A binder for this site on the STAS/SEC14 domain-containing protein from Hymenobacter had to deal with two kinds of surface: a stretch of strand with exposed backbone hydrogen-bonding groups, and a neighbouring helix where greasy side chains sat beside polar and charged ones. All structures and effects described here came from computation, and none was measured in the lab.

Target sequence: MLHKPRTMLPYVLLLSWPSLIIGYDTERNWLYTDWRGPQNQDTVQQGCEQMVIFLRAVGSCKILNDNTNVTVPWIEQGSVWVMDYLLPRLQAAGLHYLAWVYGPTHESWRSVNMTLALAKTDMELEAFPDVASACTWLLTKHCPRVTPTHGQRLPSRPLRSPWAPNRLKISF

Starting 75-residue minibinder: MEYTIKAKNATEDMNKLAQDPKFGEALVILARAVVNGSLDGELDDLRAVVKEIQDAGFNATLDEDELAIKVSLKQ

Structure prediction before any mutation:
């Protein structure tokens, strides 16, 4: 079940795995990633591959990366892997702005801060204590020009939300 | 391996295909179709999605009675 942020915007559900939920906010044009429970190398690496694919699919430049529901972070090798492998692939997929909401543990804060300190990228990466502040920050950013690429097909119809009004509210 | 994406279960069925990295380009097409409503059950939309998947190098067919797209690797 997708947990919606406090700002109550409709998400298009794209992925629902035990370790990760991915949705797309059609009104604010960002990918929302909600990591859940214990994380390890397999769950993080597989989930991050999906982040890259779904970012390409929606064509957004923004990710709201939410770690508030992570109970065991993948720490030591995770920060290096994120910096060296994931961030370049997200940048290639069009990412410009990543809002990273801290998980609840001291280890999560240390891991996120280490990744941000080591990252060498033109992307803007910022960490936040909660989803509301991350959302506020992302709303101040503008995606650069959208240019269709060879091999990328424009939608045959205008974008619309599959979260029609008859989709029920999702709550915990 | 063949994956079936039913319009009425599009995200759930797409998530099964998502586990197979050989189908990454099909996943991009399907995810975009979910976002833009092309998998909502209109036959012309479903036919267009099938063609897009075929153009990306996969085998793909539409079961028009079940409103389901079937996707597999080309041999």
């Amino acid at each position: 079940m997708l947990h919606k942020p406090r700002t109550m915007l409709p998400y298009v559900l794209l992925l629902s795995w035990p370790s990760l939920i991915i949705g797309y906010d059609t009104e604010r044009n960002w990918l929302y990633t909600d990591w859940r429970g214990p994380q390890n190398q397999d769950t993080v690496q597989q989930g991050c591959e999906q982040m890259v694919i779904f970012l390409r699919a929606v064509g957004s430049c923004k990710i709201l990366n939410d770690n508030t529901n992570v109970t065991v972070p993948w720490i030591e090798q995770g920060s290096v892997w994120v910096m060296d492998y994931l961030l370049p692939r997200l940048q290639a997929a069009g990412l410009h702005y990543l809002a990273w909401v801290y998980g609840p543990t001291h280890e999560s804060w240390r891991s996120v801060n280490m990744t941000l300190a080591l990252a060498k990228t033109d992307m803007e990466l910022e960490a936040f204590p909660d989803v509301a502040s991350a959302c506020t920050w992302l709303l101040t950013k503008h995606c650069p020009r959208v240019t269709p690429t060879h091999g990328q097909r424009l939608p045959s119809r205008p974008l619309r939300s599959p979260w029609a009004p008859n989709r029920l509210k999702i709550s915990f | 391996m063949e994956y079936t994406i039913k319009a009425k279960n599009a995200t759930e069925d797409m998530n099964k295909l998502a586990q197979d990295p050989k189908f990454g380009e099909a996943l991009v097409i399907l995810a975009r179709a979910v976002v833009n409503g092309s998998l909502d059950g209109e036959l012309d939309d479903l036919r267009a999605v099938v063609k897009e998947i075929q153009d990306a190098g996969f085998n793909a067919t539409l079961d028009e009675d079940e409103l389901a797209i079937k996707v597999s690797l080309k041999q």

The binder's first helix lay along target Leu13 to Trp17 and reached target Gln50 and Phe54. Its second helix covered target Ile53, Phe54, Arg56, Ala57 and Tyr24. Each mutant was built on, and compared with, the best design so far, called the incumbent. Replacements always refer to the binder.

The first mutant was Asn15Thr+Gly37Ser. Asn15 had hydrogen-bonded to the backbone of target Leu14 and Ser16 and rested on Leu15, while Gly37, in a loop, had no lasting contact. The pair was predicted to diminish binding. Thr15 kept the Ser16 bond and added a backbone bond to target Trp17, and Ala18 gained contact with that ring, but Ser37 engaged nothing. Losing the Leu14 and Leu15 contacts, along with Met14's contact with target Phe54, may have outweighed the gains.

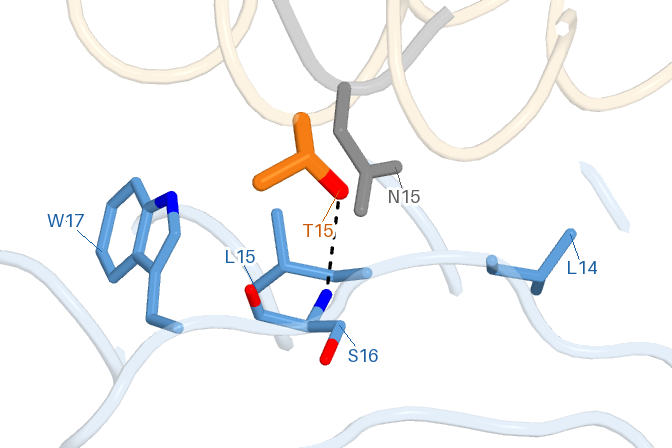
Asn15Thr beside target Leu14 to Trp17, with the old side chain gray, the new one orange and target residues blue. These views use one predicted model apiece and draw its polar contacts as dashes; some don't hold up in repeat predictions, and the text doesn't count them.

Met14Gln+Asn15Ile+Ala48Lys changed that same asparagine, a methionine lying against target Leu14 and Phe54, and a third-helix alanine away from the interface. It was predicted to bind far worse, and no reliable complex emerged. Putting an amide on a greasy patch while removing one from the strand's backbone plausibly mismatched both surfaces.

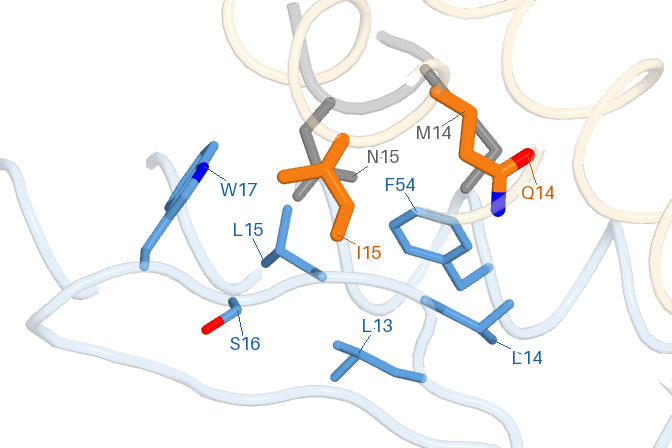
Asn15Ile and Met14Gln with target Leu13 to Trp17 and Phe54.

In Ala18Thr+Val35Tyr+Gly37Asp, the alanine had bonded through its backbone to target Gln50, the valine had leaned on target Tyr24, and the glycine had been free of steady contacts. The combination was expected to hurt badly. The binder's placement became uncertain, possibly because tyrosine needed much more room than valine.

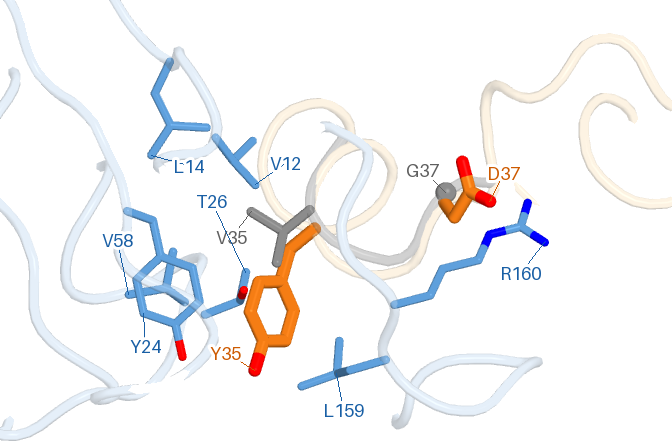
Val35Tyr and Gly37Asp laid onto the earlier pose, near target Tyr24, Val58, Leu159 and Arg160.

Val28Lys+Arg32Lys altered two second-helix residues that sat on target Ala57, with Arg32 also hydrogen-bonding to the backbone of target Arg56 and Ala57. By the model, this mutant was much less likely to bind. The binder shifted, Lys28 lay against Arg56 and Ala57, and Lys32 only grazed Ala57. Lysine apparently failed to reproduce the guanidinium's hydrogen bonds, and a positive charge at 28 may have sat poorly beside Arg56.

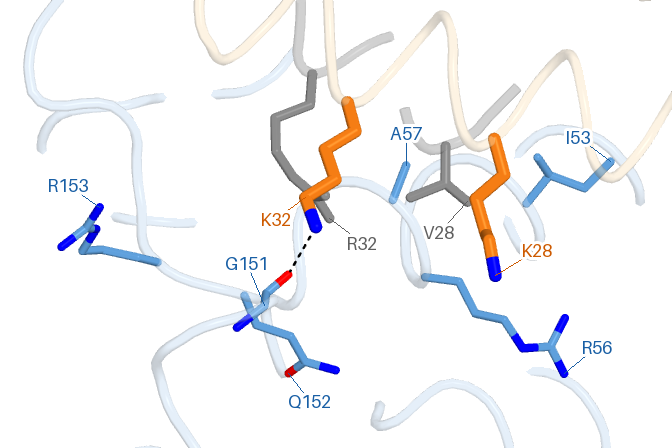
Val28Lys and Arg32Lys with target Ile53, Arg56, Ala57 and Gly151 to Arg153.

Asn15Tyr+Arg32Glu+Val35Thr replaced the asparagine on the target strand, the arginine on the target helix and the valine on target Tyr24. The predicted effect was strongly deleterious, with no dependable docking. Glutamate cannot donate hydrogen bonds to backbone carbonyls as arginine can, though the other two replacements could also have been responsible.

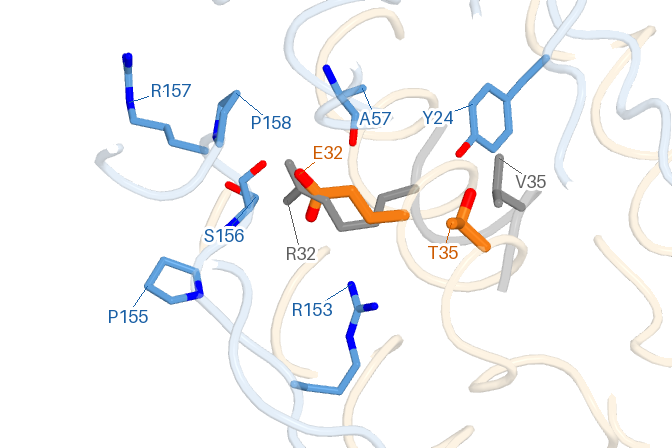
Arg32Glu and Val35Thr with target Tyr24, Ala57, Arg153 and Pro155 to Pro158.

Asn36Tyr+Glu42Thr involved the rim, where Asn36 had brushed target Pro155 and Glu42 had brushed target Arg157. This mutant was predicted to bind worse. Tyr36 settled against target Leu154 and Pro155, while Thr42 had no persistent partner. The extra packing did not explain the result, but removing an acid near an arginine-rich loop might have mattered.

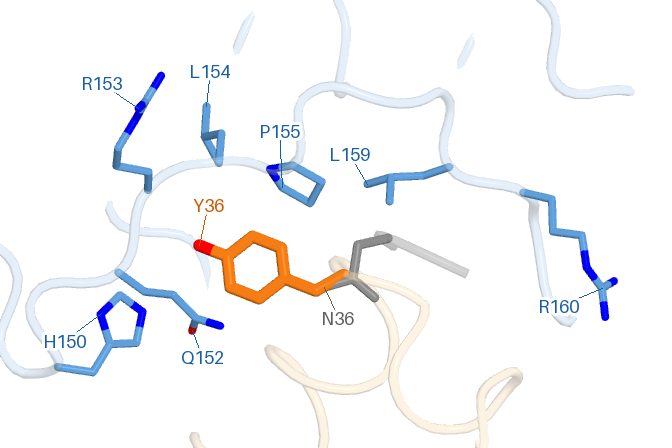
Asn36Tyr with target His150, Gln152 to Pro155, Leu159 and Arg160.

Ala31Gly+Val34Leu changed a second-helix alanine resting on target Phe54 and a valine that just reached target Val12, Leu13 and Leu14. It was predicted to boost binding and became the incumbent. Leu34 packed against Val12, whereas Gly31 only skimmed target Leu14, Phe54 and Ala57. As the binder shifted, Val28 gained contact with target Arg56 and Met14 left target Leu14. The longer leucine may have filled a gap while glycine let the helix reseat, but neither was tested alone.

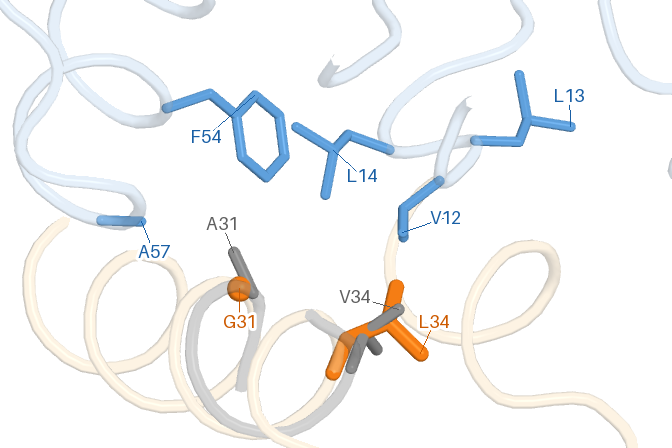
Val34Leu and Ala31Gly with target Val12 to Leu14, Phe54 and Ala57.

With Gly31 and Leu34 carried forward, Asn15Asp+Glu25Thr+Val28Ile altered the strand-binding asparagine, a glutamate salt-bridged to target Arg56, and the valine now touching target Ile53, Arg56 and Ala57. Predicted binding fell sharply, and the model found no convincing arrangement. Aspartate lacks asparagine's side-chain hydrogen-bond donor and threonine cannot form a salt bridge, so either loss could have contributed.

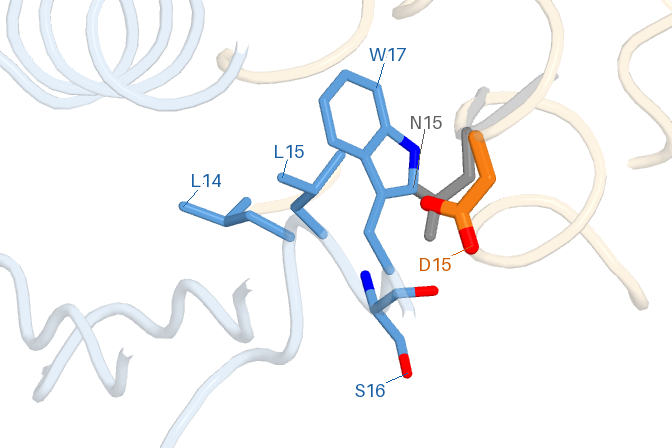
Asn15Asp laid onto the earlier pose, beside target Leu14 to Trp17.

Met14Lys+Ala18Glu+Glu25Lys put charges where the incumbent met target Phe54 and Gln50, respectively, and reversed the charge facing target Arg56. This was expected to hurt a great deal. No trustworthy complex was obtained, perhaps reflecting the cost of burying charges near Phe54 and of repulsion between Lys25 and Arg56.

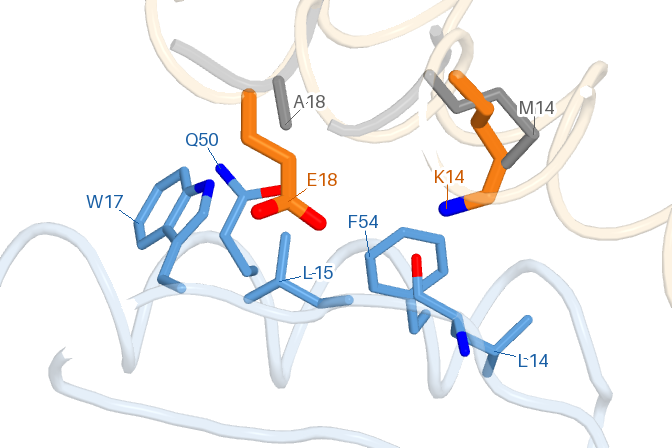
Ala18Glu and Met14Lys laid onto the earlier pose, with target Leu14, Leu15, Trp17, Gln50 and Phe54.

Asn15Met+Gln19Val+Leu27Gln replaced the asparagine on the strand, a glutamine lying on target Trp17 and a leucine covering target Ile53 and Phe54. The mutant was predicted to bind much worse. Met15 touched target Leu15 and Ser16 without hydrogen bonds, and Val19 hardly reached Trp17. Gln27 stayed on Ile53 and Phe54 and bonded to target Gln50, which probably did not make up for a looser hold on the strand and a polar group on greasy surface.

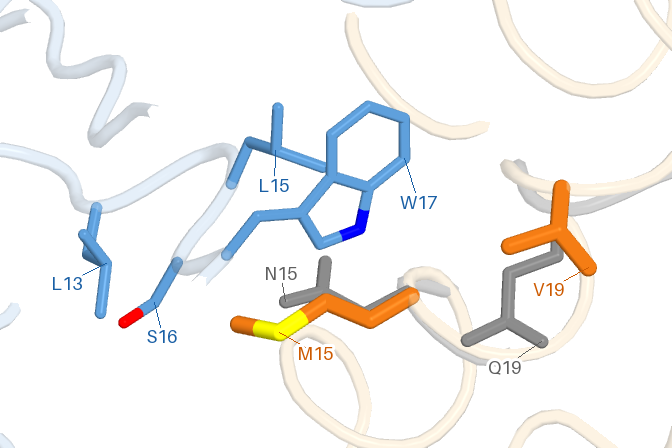
Asn15Met and Gln19Val, with the old binder laid onto the new pose, near target Leu13 and Leu15 to Trp17.

Asn15Val+Glu25Trp+Arg32Trp exchanged the polar partners of the target strand, the target Arg56 side chain and the target Arg56–Ala57 backbone for hydrophobic residues. The model rated it far less likely to bind and could not place it with confidence. Added bulk presumably did not substitute for interactions that set the binder's orientation.

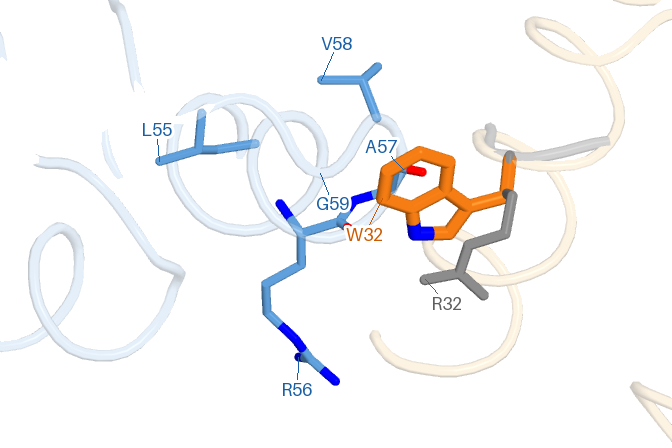
Arg32Trp laid onto the earlier pose, beside target Leu55 to Gly59.

Ala18Thr+Gln19Leu+Arg32Phe changed the residues meeting target Gln50, Trp17 and the Arg56–Ala57 backbone, respectively. It was predicted to be deleterious. Thr18 kept the Gln50 bond, bonded to Trp17 and packed against both, plus target Leu15 and Phe54. Leu19 stayed on Trp17, Phe32 lay on target Ala57 and Gln152, and Val35 gained target Val12 and Val58. The loss of Arg32's hydrogen bonds and of Leu27's contact with Phe54 may have outweighed all this packing.

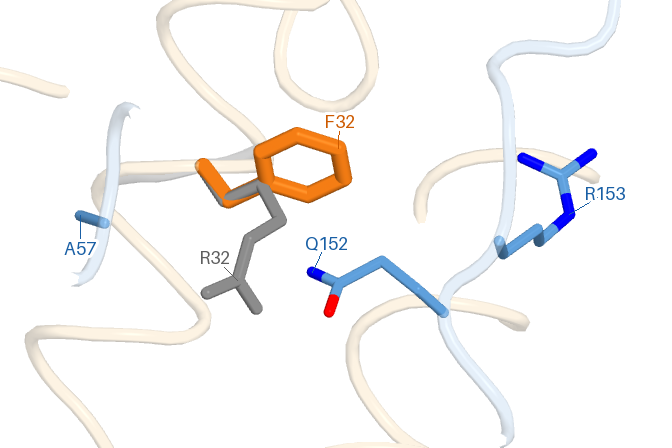
Arg32Phe, with the old binder laid onto the new pose, near target Ala57, Gln152 and Arg153.

Arg32Phe+Leu34Phe+Val35Tyr placed aromatics where the second helix had met the target's Arg56–Ala57 backbone, Val12 and Tyr24. It was predicted to diminish binding greatly, and no credible docking remained. Phe32 had still allowed a complex in the previous mutant, so crowding at 34 or 35 was a reasonable suspect.

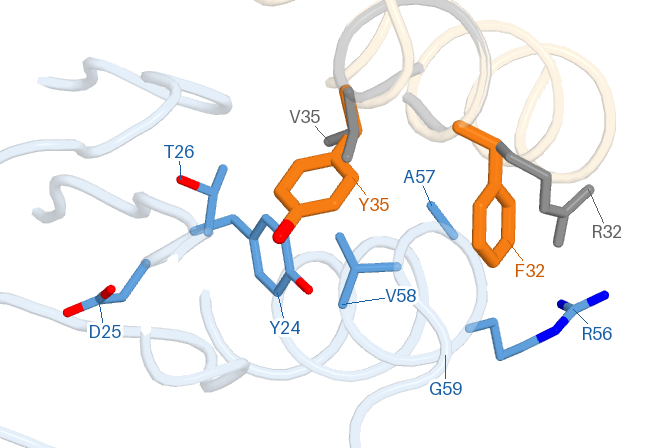
Arg32Phe and Val35Tyr laid onto the earlier pose, with target Tyr24 to Thr26 and Arg56 to Gly59.

Leu27Lys+Val35Thr made two hydrophobic contacts more polar, one on target Ile53 and Phe54 and the other on target Tyr24. Much worse binding was predicted, with the binder's position unresolved. Burying an amine or a hydroxyl without a partner probably cost more than either returned.

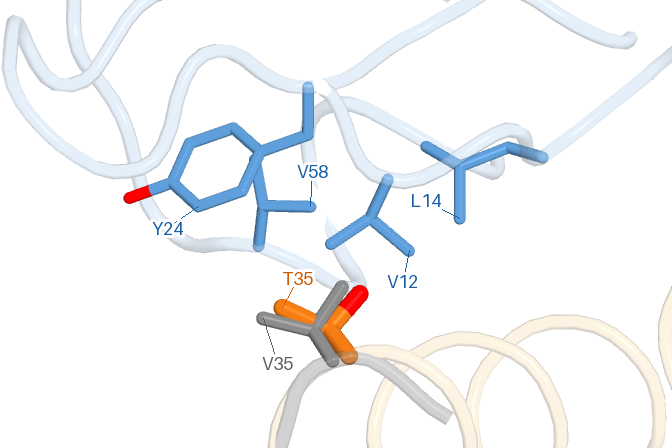
Val35Thr laid onto the earlier pose, among target Val12, Leu14, Tyr24 and Val58.

Ala18Val+Glu25Asn+Val35Ala altered the partners of target Gln50, Arg56 and Tyr24, in that order. These replacements were expected to hurt severely. Again no well-defined complex formed. Asparagine removed the charge for the salt bridge, and alanine may have left a hollow beside Tyr24.

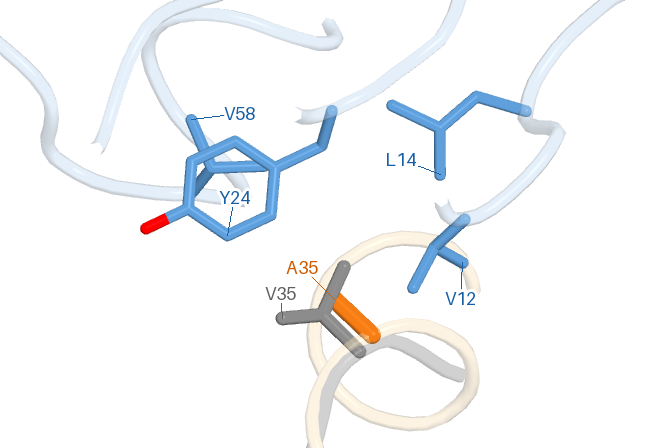
Val35Ala laid onto the earlier pose, among target Val12, Leu14, Tyr24 and Val58.

Asn15Ser+Gln19Leu+Glu42Asp changed the asparagine bonded to target Leu14 and Ser16, the glutamine on target Trp17, and a loop glutamate that by then had no steady contact. The set was predicted to be beneficial and took over as the incumbent. The binder shifted, and Ser15 bonded to the Ser16 backbone and, through its own backbone, to Trp17. Leu19 lay on Trp17, Ala18 gained packing on Trp17 and target Gln50, and Asp42 lightly touched target Arg157. A small serine and a greasy leucine may have seated the helix better around the indole. However, Thr15 had made the same bonds and Leu19 the same contact in mutants predicted to bind worse, so no single replacement could be credited.

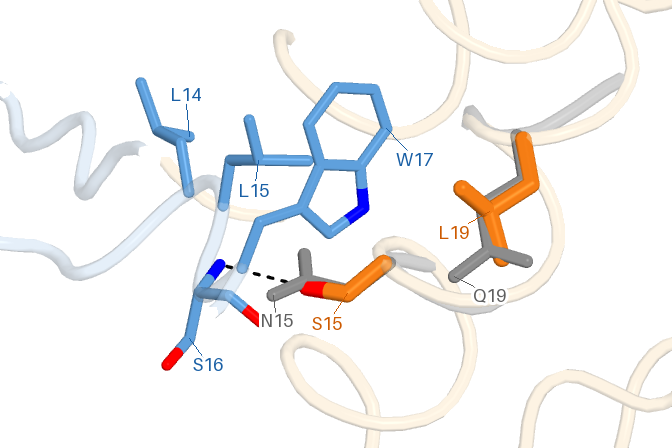
Asn15Ser and Gln19Leu, with the old binder laid onto the new pose, beside target Leu14 to Trp17.

On that background came Thr11Ile+Leu27Tyr. Thr11 had bonded to the backbone of target Leu13 and packed along Leu13 to Leu15, while Leu27 now only grazed target Gln50, Ile53 and Phe54. The mutant was predicted to bind far worse and had no reliable placement. Isoleucine lacked threonine's hydroxyl, and tyrosine may have been too large for the space against the target helix.

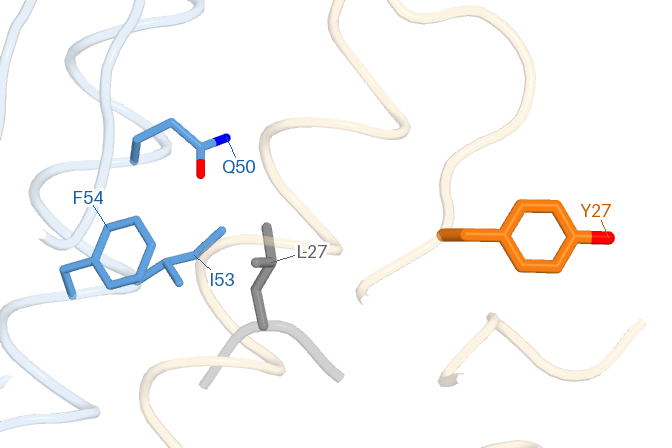
Leu27Tyr laid onto the earlier pose, facing target Gln50, Ile53 and Phe54.

The best design overall therefore carried Asn15Ser+Gln19Leu+Ala31Gly+Val34Leu+Glu42Asp. It was predicted to bind far better than the start, and its interface was modelled with confidence. That interface included salt bridges from binder Asp40 to target Arg160 and from binder Asp45 to target Arg157, plus a backbone bond from binder Gly37 to Arg160.

Final sequence: MEYTIKAKNATEDMSKLALDPKFGEALVILGRALVNGSLDGDLDDLRAVVKEIQDAGFNATLDEDELAIKVSLKQ

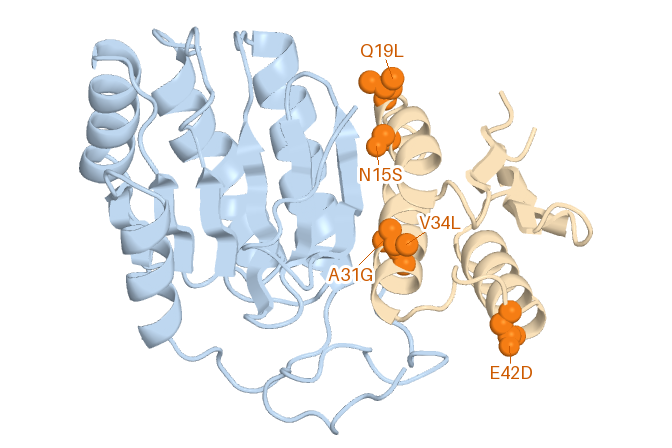
The whole final complex, with the target pale blue, the binder pale orange and side chains that differ from the start shown as orange spheres.

Since every mutant combined replacements, the preferences at single positions remained inferences. Along the target strand, the predictions favored small hydrogen-bonding residues, Thr11 and Ser15, with a compact Ala18 and a hydrophobic Leu19 around target Trp17. On the greasy surfaces they favored moderately sized nonpolar side chains: Met14 on target Phe54, Leu27 and Val28 toward target Ile53, Leu34 on target Val12 together with Gly31, and Val35 on target Tyr24. The polar edge was best served by Glu25 opposite target Arg56, Arg32 bonding to the target helix backbone, and acids facing target Arg157 and Arg160. The predictions argued against polar or charged residues at binder positions 14, 27, 28 and 35, aromatics at 27, 34 and 35, and trading the polar interactions at 11, 15, 25 and 32 for extra packing.